An arginine sits in a loop of the phage head-tail adaptor from Eubacteriales, a positive charge at the rim of a patch of leucine and aromatic side chains. This protein is the target, and the binder is a nanobody modelled against that patch and the nearby N-terminus. All structures here are computer models, and the effects on binding are predicted from them rather than measured.

Target sequence: MSINSNMKSLILQEYRDIITPSMARKKEWVDLENPILIAIYETDSRVNTNNVRYNESSHIGLTFSKDISAKNRLRDGNMIYNIIGVNPQGRLSQVFLKVIENVK

Starting nanobody: QVQLQESGGGLVQAGGSLRLSCAASGRIDIIVAEGWYRQAPGKEREFVATIIIGDETEYADSVKGRFTISRDNAKNTVYLQMNSLKPEDTAVYYCAAQDVIHFSYDDDGLVKMRYWGQGTQVTVSS

Co-folded model of the target and the binder:
């Protein structure tokens, strides 16, 4: 068992206006060109904390990126993580995440 | 629960080298930061070095260029390589760690540590 080495590259998404083939405008999540390097850890539901963000989170991420905010979400193949919040304190930012299921 | 066990302390002459080890056990899958602190007699404990996820390191100014922190993930062990030792380096050296749940920075911009070892004595003679 090693100290965490699970930094991985995930797709960063942004919610943008797009023009559909029918020339309508709608908002859609768009993959951004530059991915984000992030280590992701599952939260433990048995841990009772006073941190509302932690209690709402399914996962916590740690990243050196400063380009991530609650306006984004992360995509890992078919898995989507909503960003509940970001604590940008220090060189590492702590990212509070909620996983959602992909529906086909 | 995370347990930390230091080893490798001892007596060494000034200018010598020593390598400290810190073996981690327990719930180590959530550990995201480790480091070394030291405390000389009659003084407050002081920061020496940290290593965090992504292999980012930080050193106290007093040890930069002489000390190197590293990690062996296969052994769940963190090392402190101490070269060019001086009598001023004489102290008890403590291994420390922090998990992802309680991760935060202190006012000096260093990761706050939650788990501590018992310490190992390093004595540098003139």
């Amino acid at each position: 068992m090693s100290i965490n080495s699970n930094m991985k590259s995930l797709i960063l998404q942004e919610y943008r206006d797009i023009i559909t083939p029918s020339m309508a405008r709608k908002k859609e999540w768009v993959d951004l060109e530059n991915p984000i390097l992030i280590a992701i850890y599952e939260t433990d539901s048995r841990v009772n904390t006073n941190n509302v963000r932690y209690n709402e989170s399914s996962h916590i991420g740690l990243t050196f990126s400063k380009d991530i905010s609650a306006k984004n979400r992360l995509r890992d193949g078919n898995m989507i993580y909503n960003i509940i919040g970001v604590n940008p304190q220090g060189r590492l930012s702590q990212v509070f995440l909620k996983v959602i299921e992909n529906v086909k | 629960q995370v347990q930390l066990q230091e080893s490798g302390g001892g007596l060494v002459q000034a200018g010598g080298s020593l390598r400290l080890s810190c073996a981690a056990s327990g719930r180590i899958d959530i550990i995201v930061a480790e480091g070394w602190y030291r405390q000389a007699p009659g003084k407050e404990r002081e920061f020496v070095a940290t290593i965090i996820i992504g292999d980012e390191t930080e050193y106290a100014d007093s040890v930069k260029g002489r000390f190197t922190i590293s990690r062996d993930n296969a052994k769940n062990t963190v090392y402190l390589q101490m070269n060019s030792l001086k009598p001023e380096d004489t102290a008890v050296y403590y291994c420390a760690a922090q998990d992802v749940i309680h991760f935060s920075y202190d006012d000096d911009g260093l990761v706050k540590m939650r788990y501590w070892g018992q310490g190992t004595q390093v004595t540098v003679s003139s």

Residues are numbered sequentially along each chain, not by an antibody scheme. Each mutant is made from, and compared with, the best design so far, called the parent sequence. Swaps are always in the binder.

## Mutant 1: F103H

F103, in CDR3, rests against target L62 and L92. Histidine here is computed to be unfavorable, so phenylalanine stays. The new ring reaches the same leucines, but it is smaller and more polar, which probably suits their hydrocarbon surface less well.

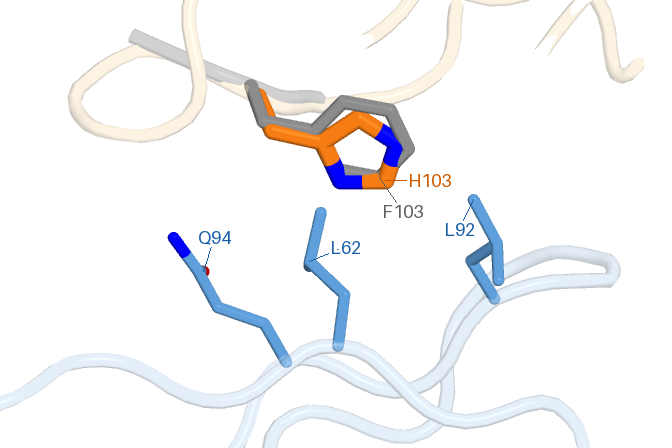
F103H beside target L62, L92 and Q94, with the old side chain gray, the new one orange and target residues blue. These views use one predicted model apiece and draw its polar contacts as dashes; the text follows the consensus of the predictions, so the two can differ.

## Mutant 2: D29S + E34M + I53V

In CDR1, D29 grazes target Y41 and E34 grazes target I3, while I53 of CDR2 lies against target M7, L62 and L92. The calculation finds little difference, and the swaps are dropped. M34 settles against target I3, V53 adds target N4, and S29 brushes target M1. Target Y41 trades binder V100 for I30, so gains and losses may cancel.

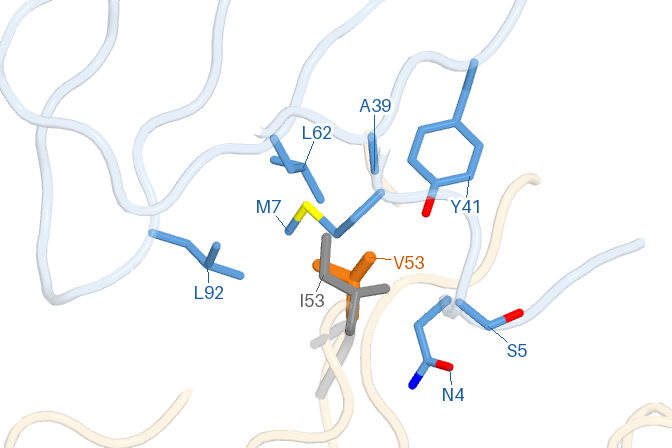
I53V among target N4, S5, M7, A39, Y41, L62 and L92.

## Mutant 3: E34S

E34, at the fringe of target I3, now changes alone. Serine is favored by the calculation and enters the parent sequence. S34 only skims target M1 and I3, but binder V78 gains contact with M1. Removing a bulky, charged group may let the target's nonpolar N-terminal side chains settle more comfortably.

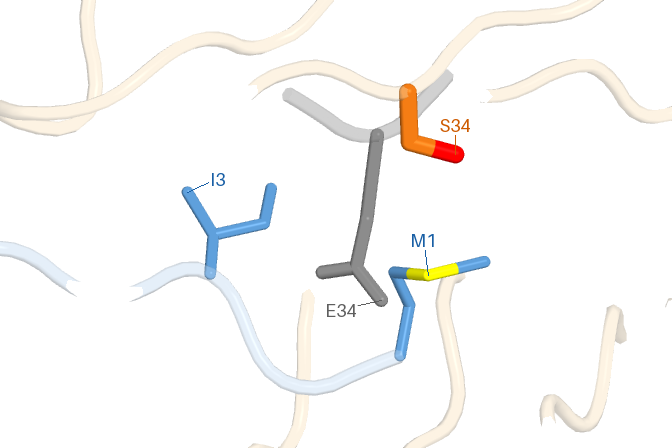
E34S near target M1 and I3.

## Mutant 4: I51L

I51 in CDR2 touches target I3. Its isomer leucine is computed to be neutral and is not kept. The contact persists, suggesting that the exact branching matters little.

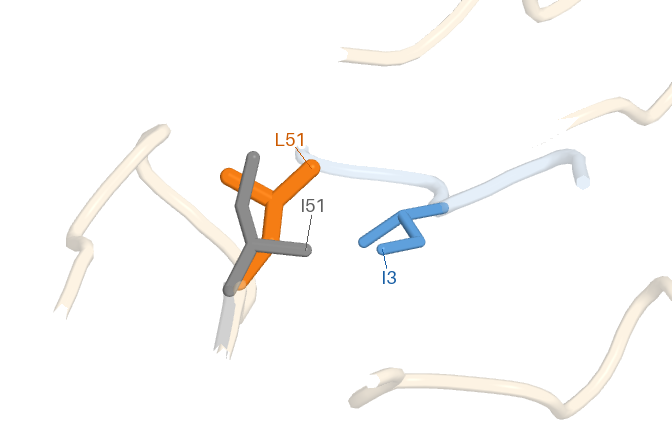
I51L next to target I3.

## Mutant 5: F103Y

This swap adds a hydroxyl to the ring that lies on target L62 and L92. The calculation disfavors it, and F103 remains. Y103 keeps both leucines and binder E58 gains a salt bridge to target R91, but binder Y105 loses its packing with target L92, as N76 does with target M1. As with histidine, added polarity seems a poor match for this patch.

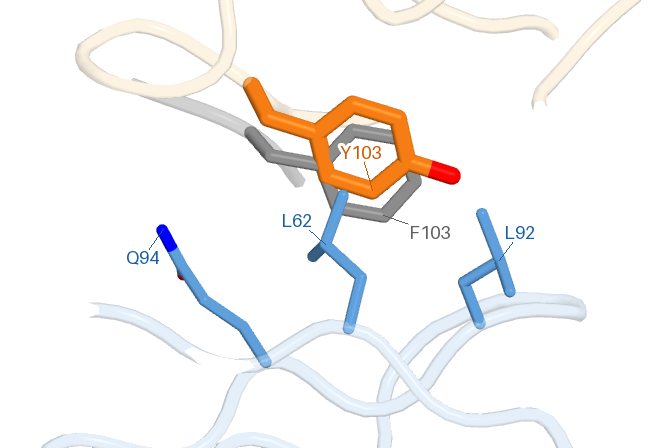
F103Y with target L62, L92 and Q94.

## Mutant 6: D29S + I53V + Y105E

D29 brushes target Y41, and I53 meets target I3, M7, L62 and L92. Y105 of CDR3 covers target Q89, G90 and L92 and hydrogen-bonds to the L92 backbone. The combination is computed to be unfavorable and is discarded.

E105 hydrogen-bonds along the target loop from Q89 to L92, but V53 retains only target M7 and L62, and S29 loses touch. Salt bridges from binder R27 to target D44 and from binder E56 to target R91 also vanish. The losses may outweigh the new bonds, though no single swap can be blamed.

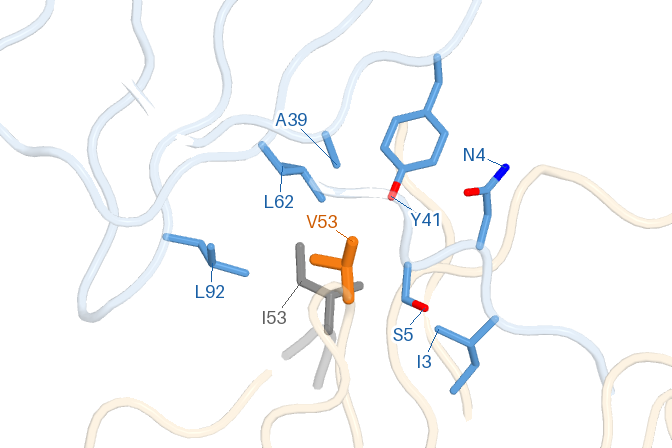
I53V amid target I3, N4, S5, A39, Y41, L62 and L92.

## Mutant 7: I28T + I31V + I53V

I28 skims target S2, I31 leans on target M1, and I53 contacts target I3, M7, L62 and L92. Shortening all three leaves the prediction about level, so the parent sequence stands. T28 and V31 keep the old contacts, while V53 gives up target I3 and binder E58 pairs with target R91. The extra bulk appears dispensable.

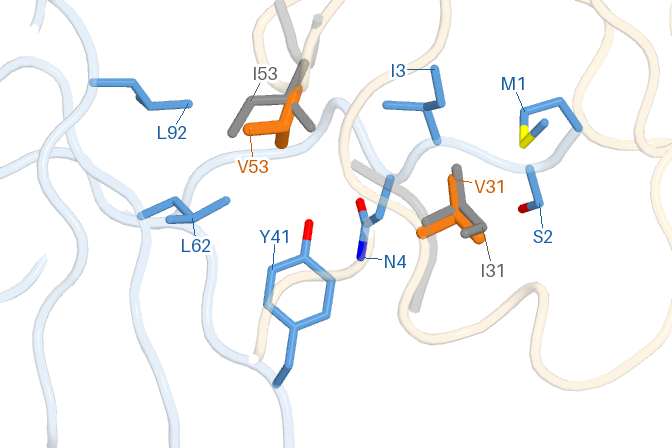
I53V and I31V with target residues including M1, I3, L62 and L92.

## Mutant 8: I31Q + E58A + I101L

I31 touches target M1, E58 has no lasting partner, and I101 meets target Y54 while making a backbone hydrogen bond to target Q94. This mutant is disfavored by the calculation and set aside.

L101 adds target I60, but Q31 leaves target M1 and the binder shifts. I53 exchanges target I3 and L92 for A39 and Y41, and binder V32 loses target L62. Disturbed nonpolar packing is a plausible cause, although the swaps cannot be separated.

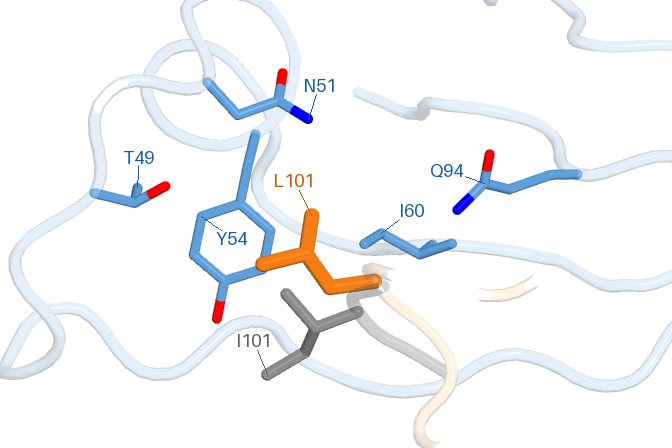
I101L with target T49, N51, Y54, I60 and Q94.

## Mutant 9: Y105E

Y105, lying across target Q89, G90 and L92, is now replaced on its own. The computed effect is neutral, and tyrosine stays. E105 hydrogen-bonds to the backbone of target G90, R91 and L92, which may compensate for the lost ring, since a carboxylate readily accepts bonds from backbone amides. This swap alone therefore does not account for mutant 6.

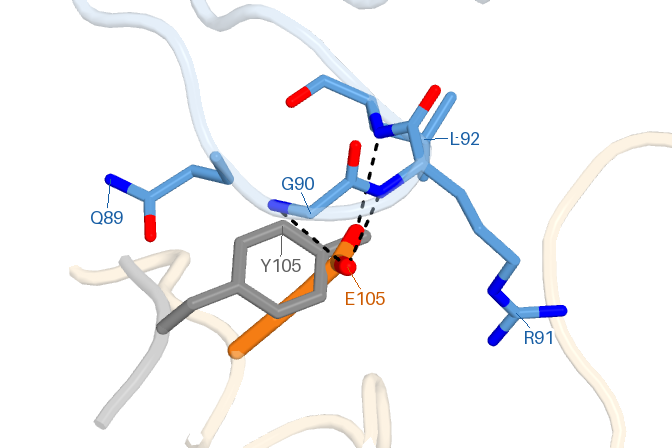
Y105E along target Q89, G90, R91 and L92.

## Mutant 10: I51V

I51, against target I3, is shortened by one carbon. The calculation is indifferent, and the swap is not retained. Valine scarcely reaches I3, so this contact probably contributes little.

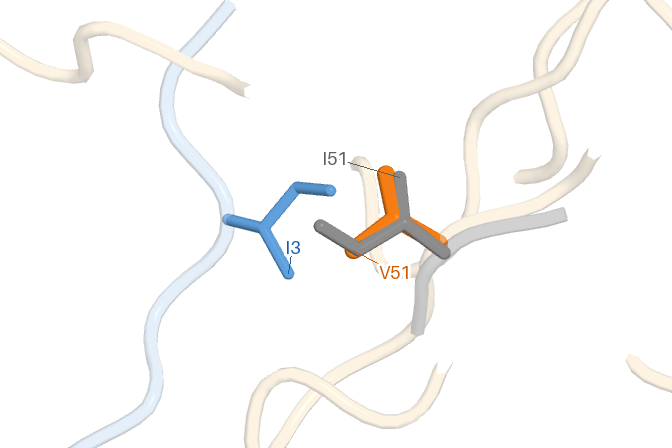
I51V beside target I3.

## Mutant 11: D29S

D29 makes only glancing contact with target Y41. Serine is computed to make little difference, leaving the parent sequence as it is. S29 has no stable partner, and nearby changes seem to balance: binder I30 gains target Y41, for example, while binder R27 loses its salt bridge to target D44.

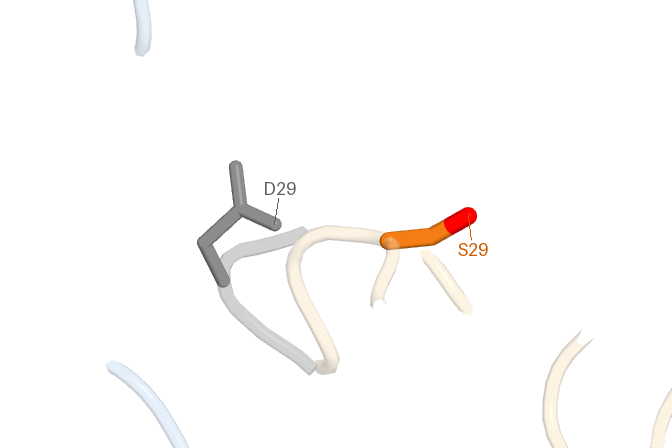
D29S with the old binder laid onto the new pose and no target residue close enough to draw.

## Mutant 12: I52Y

In the parent sequence, I52 of CDR2 touches only target L92. Tyrosine is computed to be favorable and is carried forward. Y52 spans target F64, R91 and L92, and the binder repositions, giving F103 a backbone hydrogen bond to target Q94. Binder I53 and R71 lose target I3, and R27 loses target D44. The broad ring probably repays these losses, because it can lie against aromatic, aliphatic and arginine side chains alike.

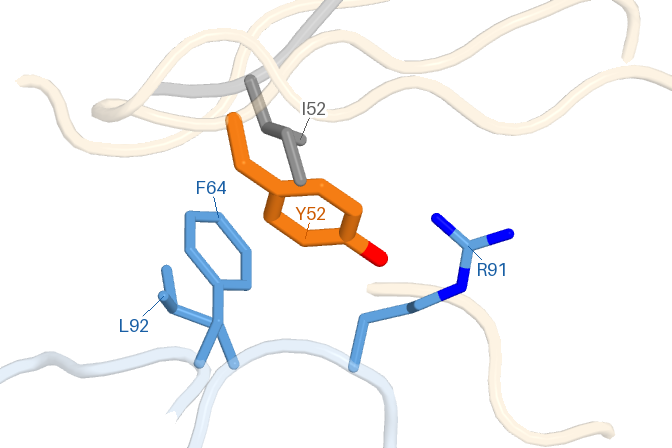
I52Y with target F64, R91 and L92.

## Mutant 13: I53V + E58D + D108S

I53 now contacts target N6, L62 and L92, E58 just reaches target R91, and D108 in CDR3 has no regular partner. The calculation favors this set, and all three swaps join the parent sequence.

V53 sits against target A39 and L62, D58 forms a salt bridge with target R91, and S108 remains unengaged. The shorter acid may place its charge better against the arginine, but the gain can be assigned only to the group.

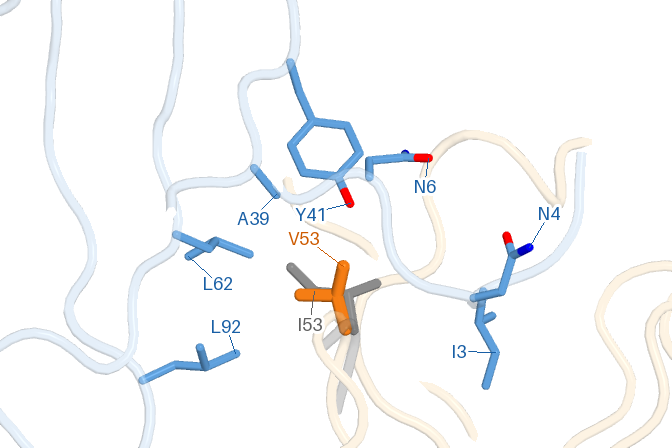
I53V surrounded by target I3, N4, N6, A39, Y41, L62 and L92.

## Mutant 14: M113F

M113 in CDR3 makes no lasting contact with the target. Phenylalanine is neutral in the calculation and is not adopted. It too stays off the interface, which likely explains the result.

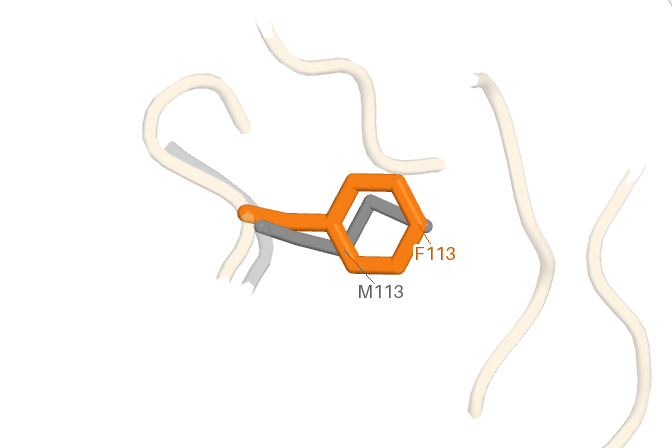
M113F, with no target residue near enough to show.

## Mutant 15: I51L

In the current parent sequence, I51 no longer holds a target contact. Leucine again brings no appreciable computed change and is left out. L51 makes a backbone hydrogen bond to target N4, and binder V53 gains target L92, yet these additions yield no predicted benefit.

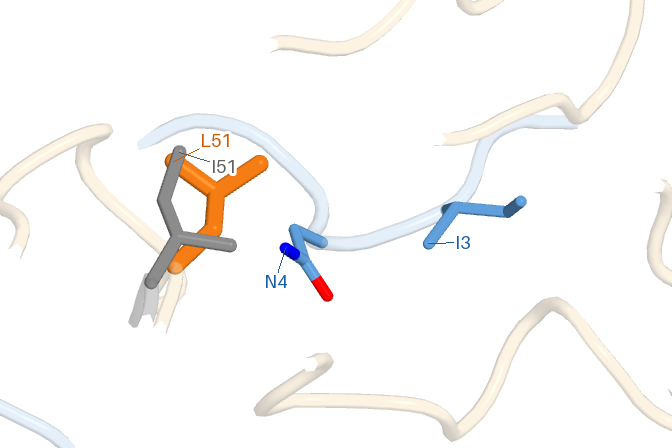
I51L near target I3 and N4.

## Mutant 16: R114A

R114 is another CDR3 residue without a consistent target partner. Alanine is neither favored nor disfavored, so arginine stays. A114 is equally uninvolved, suggesting that this charge matters little to the modelled interface.

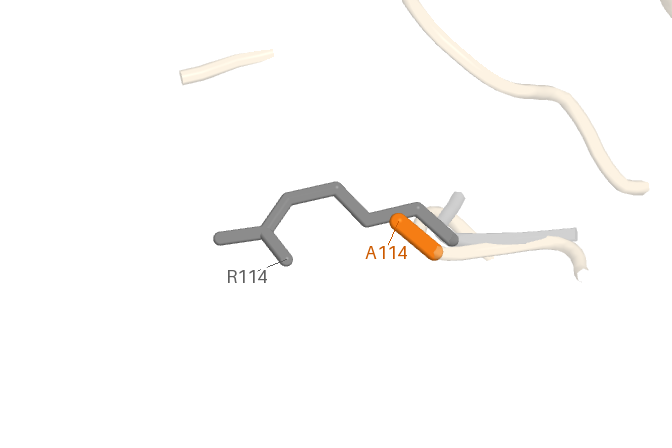
R114A, with no target residue within drawing range.

## Mutant 17: V53T + T57S + F103Y

V53 lies against target A39 and L62, and T57 makes a backbone hydrogen bond to target R91. F103 contacts target L62, L92 and Q94, with a backbone bond to the last. The mutant is computed to be strongly unfavorable and is rejected.

S57 and Y103 preserve the old contacts. T53 keeps target L62, loses A39, and hydrogen-bonds to target Y41 and the N4 backbone. Contacts alone do not explain so large a drop. One possibility is the cost of taking two new hydroxyls out of water and placing them beside leucines, consistent with the earlier result for F103Y alone.

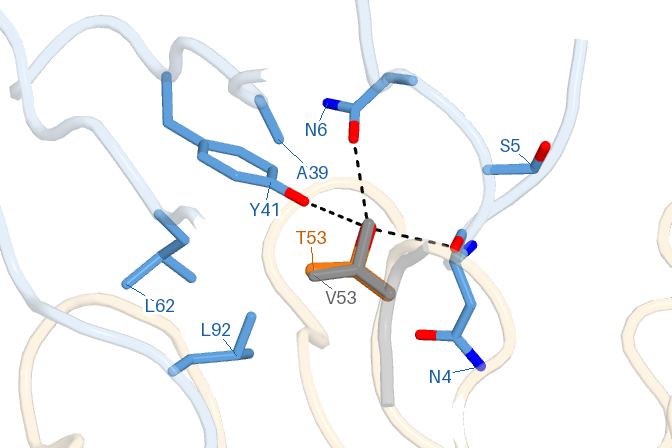
V53T among target N4, S5, N6, A39, Y41, L62 and L92.

## Mutant 18: I28T + Y52I + D58E

I28 rests on target M1, Y52 covers target F64, R91 and L92, and D58 pairs with R91. The calculation disfavors these swaps, and none is kept. T28 merely brushes target S2. E58 maintains the salt bridge, but I52 does not reach target R91, and the backbone bonds from binder T57 and F103 disappear. Loss of the tyrosine is a likely contributor, given mutant 12, though it is not isolated here.

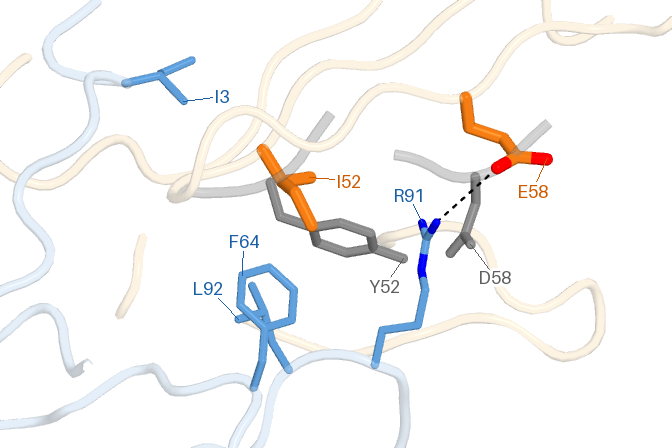
Y52I and D58E with target I3, F64, R91 and L92.

## Mutant 19: T57G

T57 in CDR2 holds target R91 through a backbone hydrogen bond. Removing its side chain is computed to be neutral, and threonine is retained. G57 makes the same bond, as expected for an interaction that needs only the main chain.

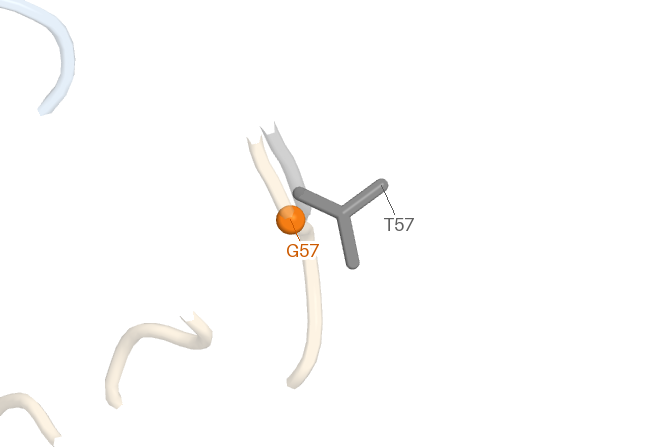
T57G, with no target residue close enough to be drawn.

## What the target wants

The best design is mutant 13, which carries E34S + I52Y + I53V + E58D + D108S. It is computed to be far more favorable than the starting nanobody, and its interface is predicted with moderate confidence.

Final nanobody: QVQLQESGGGLVQAGGSLRLSCAASGRIDIIVASGWYRQAPGKEREFVATIYVGDETDYADSVKGRFTISRDNAKNTVYLQMNSLKPEDTAVYYCAAQDVIHFSYDDSGLVKMRYWGQGTQVTVSS

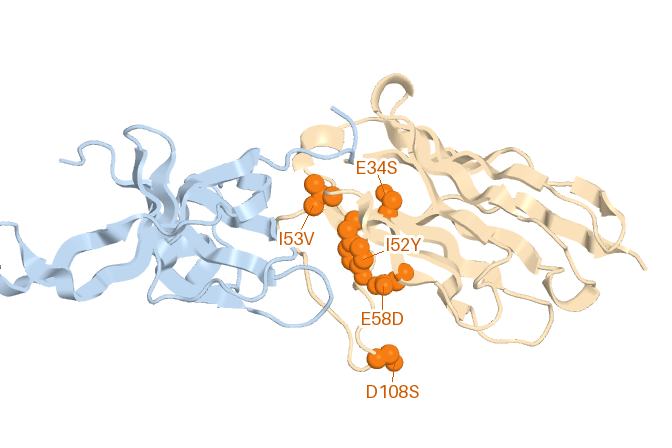
The whole final complex, with the target pale blue, the binder pale orange and side chains that differ from the start as orange spheres.

The predictions favor a nonpolar core over target L62 and L92, with phenylalanine at binder position 103 and an aliphatic residue such as valine at 53. Binder V32, V100 and I101 extend this surface across target Y41, I60 and Y54. Around target R91, the preferred design has tyrosine at 52 and acids at 56 and 58, while position 57 contributes through its backbone. At 105, either tyrosine or glutamate can hydrogen-bond to the target loop. Near the target's N-terminus, a small, uncharged serine at 34 is favored over glutamate.

The calculations argue chiefly against polar rings at 103, and most strongly against a combination that adds hydroxyls at both 53 and 103. They also favor keeping the ring at 52, and offer little reward for the swaps tried alone at 29, 51, 57, 113 and 114.